Fitting a nanobody to ClpS

How do you grip a surface where greasy side chains sit among acids, histidines and other polar groups? Burying hydrocarbon is generally favorable, but a polar group stripped of water needs a new partner. That is the problem at this helix-and-loop site on our target, the ATP-dependent Clp protease adapter protein ClpS from Gammaproteobacteria.

The target sequence: MSRDNAISIEREKLKDAQRQKTQPPPMYKVLLNNDDYTPMDFVIEVLMQFFNMDAEKAHQIMLTVHYQGKAVCGIFTAEIAETKVMQVNQYARKHNHPLMCTMEQA

The starting binder, a 116-residue nanobody: QLQLVESGGGLVQAGGSMRLSCAASGSIIGYIVGWHRQAPGKQRELVAAIYEKYTLYDDSVKGRFTISRDNTKNTVYLQMNSLKVEDTAVYYCARSRWKAPGPGYWGQGTQVTVSS

A model of the two together, with the target as the first chain:
Amino acid sequence: MSRDNAISIEREKLKDAQRQKTQPPPMYKVLLNNDDYTPMDFVIEVLMQFFNMDAEKAHQIMLTVHYQGKAVCGIFTAEIAETKVMQVNQYARKHNHPLMCTMEQA
Amino acid sequence: QLQLVESGGGLVQAGGSMRLSCAASGSIIGYIVGWHRQAPGKQRELVAAIYEKYTLYDDSVKGRFTISRDNTKNTVYLQMNSLKVEDTAVYYCARSRWKAPGPGYWGQGTQVTVSS
């Protein structure tokens, strides 16, 4: 293999690394999904406790979940979003509620 | 069992105002009450909702419509100002189940027609 071929291959690797470095990290929406059984006050509690919302915002998001089927509660990096989803779902099941927290790429 | 009766609809000129009432046969305290509308050939859509002192409005009506309630009369109101022809629809009142959002009760609807 000639030196020119090795230099060309190395240049392509650098371009690929540059593209990865300049792309923003993927962000994820964390959502609450509507169901017929989870009490409204529990949804408000989850929003305030796990998403640091004040009462006004939490009620607004709860109403959005009810009428639109789901609502975005926050946008996070993948690791943080996964943690929020796990914590909320575990908390809901501990209290015997079917509330589903999910995530999707923003 | 629970009855929701809408009233106050009718014909109004564009730019005008109208107030809808939703009288419930039982308590509205601890429930979400919402106004929805359905135009011909379209899906029913939320207009406004109220739970305690908190409200939610569809973007198309924000600033023009106001939802309010009178707990002593078990009545929810929709004050509609600056009406547009595209507000023409049958307006329905709905109340959630007690302390839960699941499918609740719907009224019969009241027609609102906005003429140009």

Every structure and binding outcome here is computed, not measured. Numbering is sequential along each chain, with no antibody scheme. Each step makes one or more substitutions in the baseline, the best binder so far.

Is predicted binding increased, decreased or unchanged by p.Val33Ile in CDR1?

Result: Essentially unchanged, so Val33 stays. Both side chains only graze target Tyr67. The binder shifts, gaining contacts through its Ser96 and Trp98 and losing others through Lys99 and Pro101, apparently an even trade.

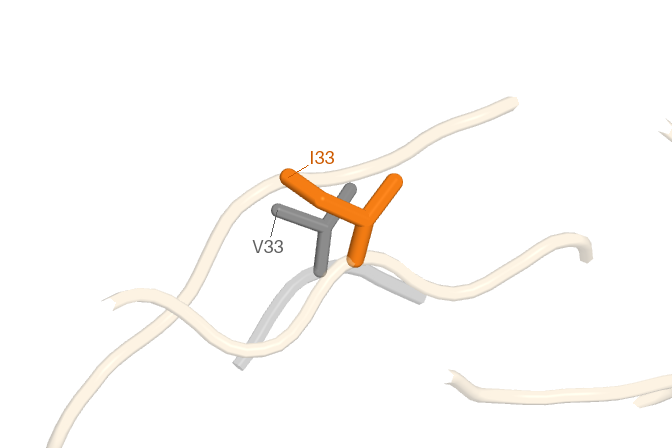
The p.Val33Ile substitution, old side chain gray and new orange, with no target residue (blue in other close-ups) near enough to draw. Throughout, dashed lines are the polar contacts of just the one model drawn; the text goes by what most predictions agree on, which may be fewer bonds.

Before p.Gly30Ile + p.Tyr51Asp goes on an order sheet, is it expected to hurt binding?

Result: Yes, badly. In the baseline, CDR1's Gly30 brushes target Met40, while CDR2's Tyr51 rests against target Met40, His59 and Met62 and hydrogen-bonds to Asp41. The variant cannot be placed reliably, and this step cannot divide the blame.

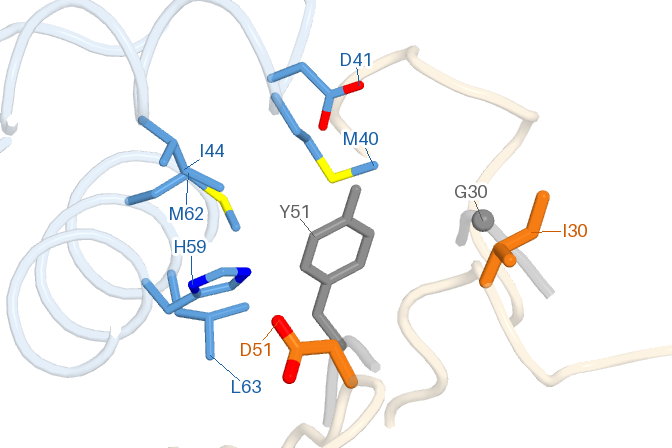
The p.Gly30Ile + p.Tyr51Asp pair with target Met40, Asp41, His59 and Met62.

How is modelled binding affected by p.Tyr51Asn?

Result: Very negatively. No convincing complex emerges. Small, polar asparagine is probably a poor replacement for a ring lying against two target methionines.

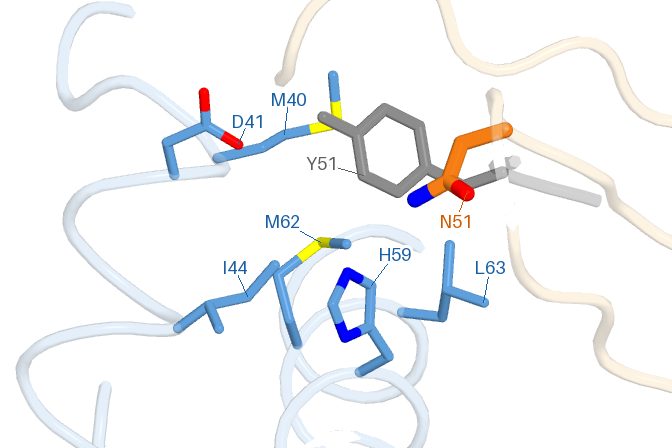
The p.Tyr51Asn substitution with target Met40, Asp41, His59 and Met62.

Does p.Tyr51Phe raise predicted binding, lower it or leave it unchanged?

Result: About unchanged, and Tyr51 stays. Phenylalanine keeps the packing against target Met40, His59 and Met62 but cannot hydrogen-bond to Asp41, and binder Pro101 leaves target Met40. The ring seems to matter more than its hydroxyl.

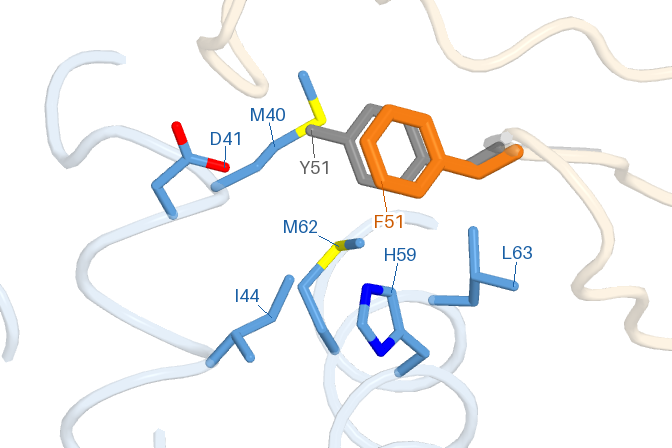
The p.Tyr51Phe substitution beside target Met40, Asp41, His59 and Met62.

Would p.Pro103Gly in CDR3 hurt predicted binding?

Result: No, it helps greatly and joins the baseline. Proline's contact with target Asp36 goes, and glycine finds no steady partner, but the binder resettles. Its Ser96 hydrogen-bonds to target His66, and its Trp98 bonds to the backbone of target Thr38 and meets Pro39. Binder Lys99 and Pro101 give up contacts with target Met40, and binder Tyr51 loses its bond to target Asp41. Removing proline's rigid ring plausibly lets the loop find a better fit.

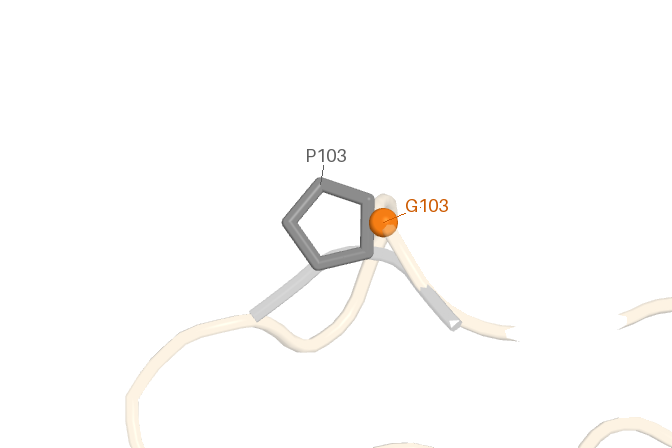
The p.Pro103Gly substitution, with the old binder laid onto the new pose and no target residue near enough to draw.

What does p.Trp98Tyr in CDR3 do to computed binding?

Result: It weakens it sharply. Tryptophan touches target Pro39, Met40, Val43, Met62, Val65 and His66. Tyrosine instead lies along target Tyr37, Thr38 and Pro39, without the backbone hydrogen bond. Binder Tyr51 regains its bond to target Asp41, apparently too little to repay the lost hydrophobic packing.

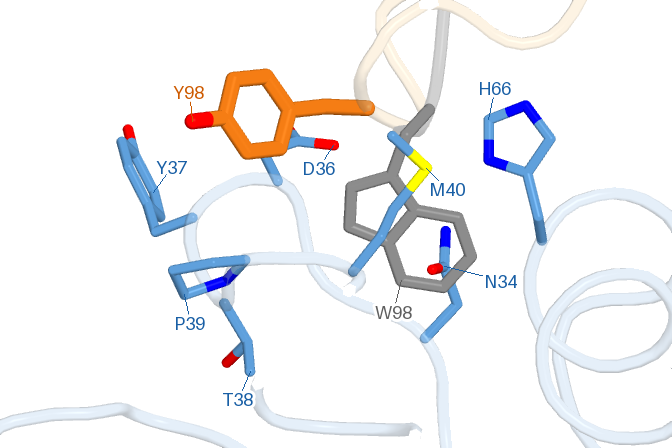
The p.Trp98Tyr substitution with target Tyr37, Thr38, Pro39, Met40 and His66.

With p.Tyr51Asp + p.Trp98Tyr, is predicted binding increased, decreased or unchanged?

Result: Greatly decreased. Two rings that contact target Met40 and Met62 are replaced at once, and no dependable arrangement remains to inspect.

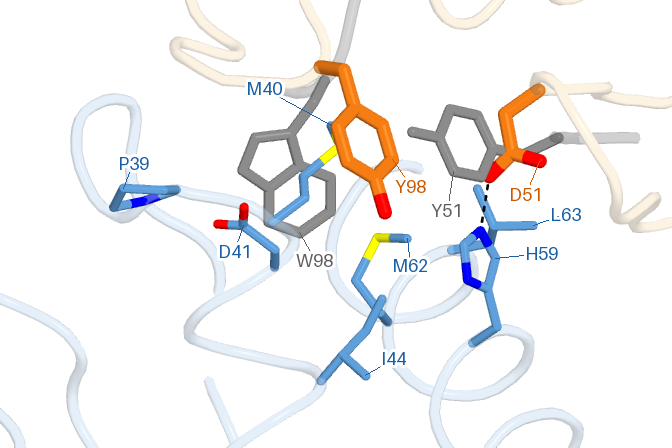
The p.Tyr51Asp + p.Trp98Tyr pair with target Pro39, Met40, His59 and Met62.

Is p.Tyr51Asp alone expected to hurt binding?

Result: Yes, severely. Even with binder Trp98 intact, the complex is uncertain. A carboxylate is costly to pull out of water, and probably cannot cover the target's methionines as the ring does.

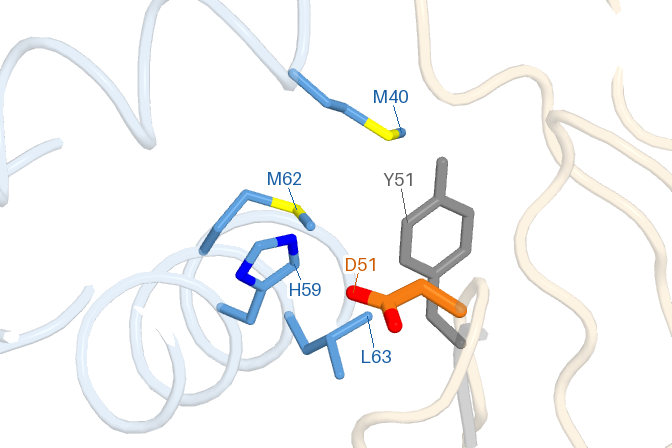
The p.Tyr51Asp substitution with target Met40, His59, Met62 and Leu63.

How is predicted binding affected by p.Lys99Gly in CDR3?

Result: Positively, and Gly99 is carried forward. Lysine leans on target Asp36, whereas glycine makes backbone hydrogen bonds to target Asn34 and His66. Having no side chain may let the main chain approach these polar partners.

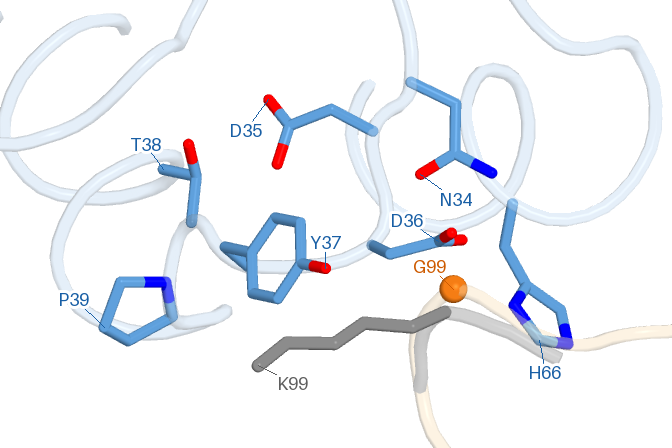
The p.Lys99Gly substitution with target Asn34, Asp36 and His66.

On this baseline, does p.Tyr51Asp increase modelled binding, decrease it or leave it alone?

Result: It decreases it. Aspartate hydrogen-bonds to target His59 and touches Met62, and binder Tyr54 picks up target Ala55. The ring's packing against target Met40 and His59 is gone, however, which likely outweighs those gains.

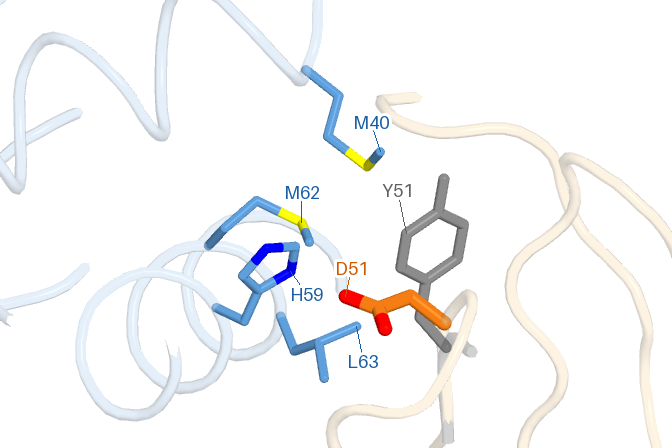
The p.Tyr51Asp substitution beside target Met40, His59, Met62 and Leu63.

Before ordering p.Tyr54Lys in CDR2, should we expect binding to suffer?

Result: Yes, heavily. Tyrosine lies against target Glu56 and His59, and with lysine the binder has no trustworthy placement. A positive charge near glutamate looks attractive, but a flexible chain may not replace a flat packing surface.

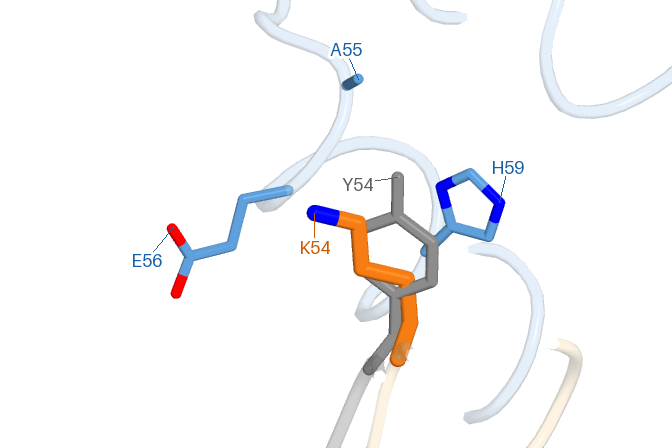
The p.Tyr54Lys substitution with target Ala55, Glu56 and His59.

How is computed binding affected by p.Tyr54Trp?

Result: It isn't, really, so Tyr54 stays. Tryptophan keeps the contacts with target Glu56 and His59, adds Ala55 and hydrogen-bonds to His59, while binder Tyr51 loses target Met62. Either aromatic ring appears to serve.

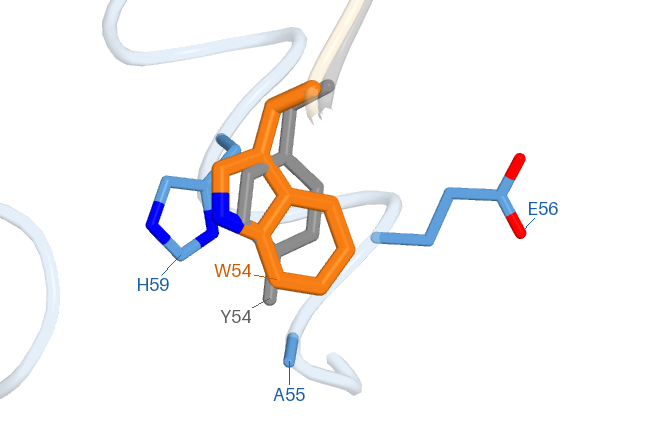
The p.Tyr54Trp substitution beside target Ala55, Glu56 and His59.

Is predicted binding increased, decreased or unchanged by p.Ala49Tyr + p.Ala100Tyr?

Result: Greatly decreased. In CDR2, Tyr49 adds target His66 to alanine's contact with Tyr67. In CDR3, position 100 goes from grazing target His66 to resting on Asp36. Meanwhile binder Ile32 and His36 lose target Tyr67, and binder Trp98 loses target Pro39. The added bulk may disturb existing packing, though neither substitution is tested alone.

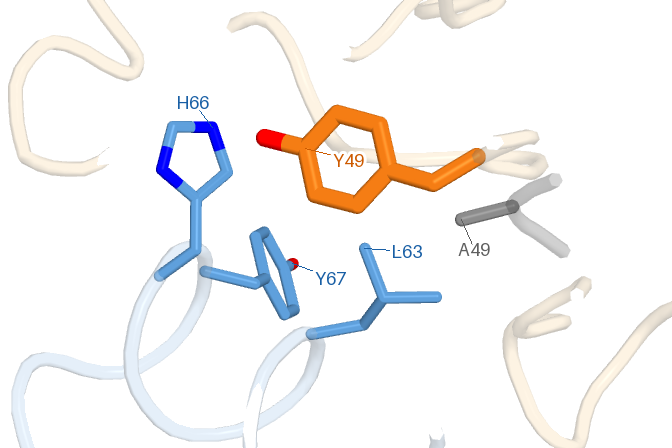
The p.Ala49Tyr substitution with target Leu63, His66 and Tyr67.

Does p.Ser96Trp in CDR3 hurt modelled binding?

Result: Yes, by a lot. Serine's hydrogen bond to target His66 becomes a packing contact. Binder Trp98 also loses its bond to target Thr38, and binder Gly99 its bonds to target Asn34 and His66. The large ring seems to push the loop out of register.

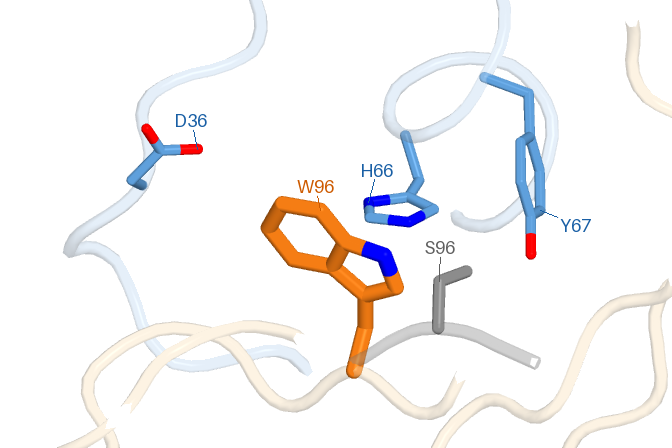
The p.Ser96Trp substitution with target Asp36, His66 and Tyr67.

How does predicted binding respond to p.Trp98Tyr + p.Gly102Asp, both in CDR3?

Result: Positively, and both enter the baseline. Tyr98 now sits against target Met40, Val43, Met62 and His66, though it lacks tryptophan's contacts with Thr38, Pro39 and Val65. Position 102 has no lasting target contact before or after. The contacts do not explain the gain, and neither substitution can claim it alone. Tyrosine fares poorly in the earlier loop with Lys99 and Gly102, so its neighbors probably matter.

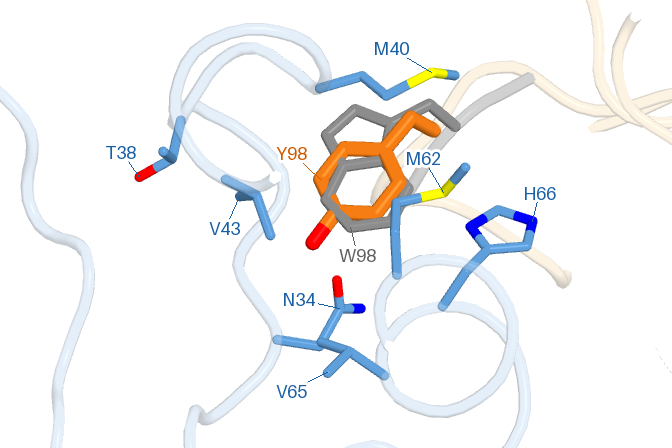
The p.Trp98Tyr substitution with target Met40, Val43, Met62 and His66.

Does computed binding rise, fall or hold with p.Tyr51Asp + p.Tyr98Trp?

Result: It falls steeply. Trp98 recovers its broader contacts, including the bond to target Thr38. Asp51 bonds to target His59 and touches Met62, but both it and binder Ile32 lose target Met40. Earlier steps make aspartate the natural suspect, although this pair does not isolate it.

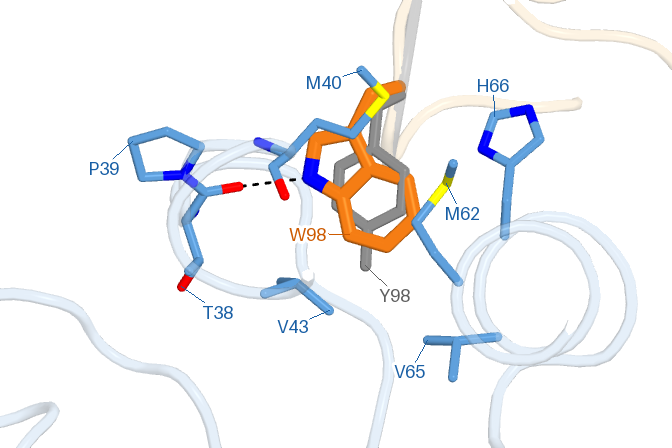
The p.Tyr98Trp substitution with target Thr38, Pro39, Met40, Met62 and His66.

Would ordering p.Gly99Ala cost any predicted binding?

Result: Yes, a great deal. Alanine keeps the backbone bond to target Asn34 but loses the one to His66. Binder Tyr98 leaves target Met40 and Val43, and binder Gly34 loses its backbone bond to target Tyr67. Even a methyl group appears to disrupt this loop's fit.

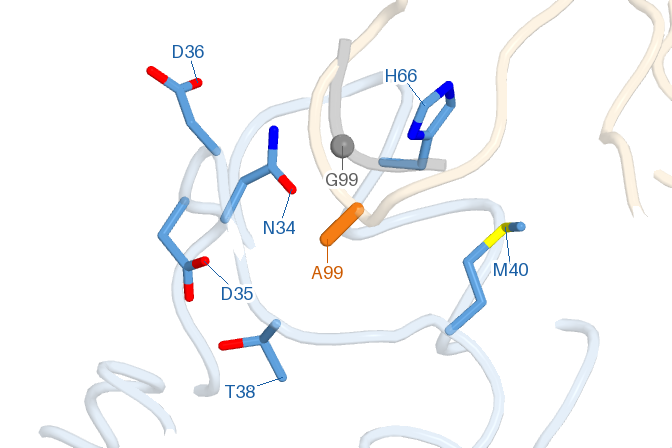
The p.Gly99Ala substitution with target Asn34, Met40 and His66.

How is modelled binding affected by p.Tyr51Thr?

Result: Negatively. Threonine touches target Leu63 in place of Met40, His59 and Met62, and binder Tyr54 gains target Ala55. The short side chain presumably cannot span the patch that the ring covers.

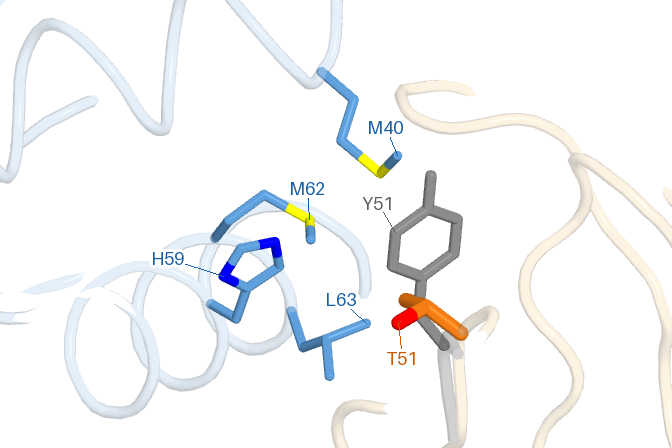
The p.Tyr51Thr substitution with target Met40, His59, Met62 and Leu63.

The best design overall carries p.Trp98Tyr + p.Lys99Gly + p.Gly102Asp + p.Pro103Gly. It is predicted to bind far better than the starting nanobody, with a confidently modelled interface.

Its sequence: QLQLVESGGGLVQAGGSMRLSCAASGSIIGYIVGWHRQAPGKQRELVAAIYEKYTLYDDSVKGRFTISRDNTKNTVYLQMNSLKVEDTAVYYCARSRYGAPDGGYWGQGTQVTVSS

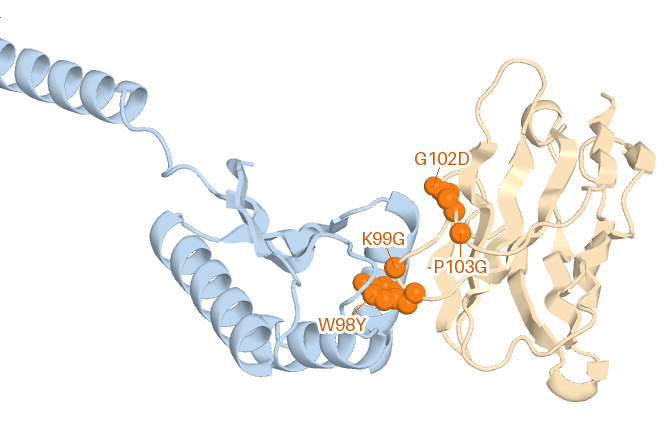
The whole final complex, target pale blue and binder pale orange, with side chains that differ from the start as orange spheres.

So what does ClpS want? The predictions favor aromatic cover for target Met40 and Met62, supplied by binder positions 51 and 98. Tyrosine or phenylalanine suits 51, while the choice of tryptophan or tyrosine at 98 seems to depend on the surrounding loop. Either tyrosine or tryptophan works at binder position 54, against target Glu56 and His59. Binder Ile32, His36, Leu46, Ala49 and Pro101 gather around target Tyr67, though none is varied alone.

For the polar groups, the predictions favor small CDR3 residues: Ser96 bonding to target His66, Gly99 offering its backbone to target Asn34 and His66, and glycine over proline at 103, which probably acts through loop shape. They disfavor short polar side chains at binder position 51, lysine at 54, tryptophan at 96, alanine at 99 and paired tyrosines at 49 and 100.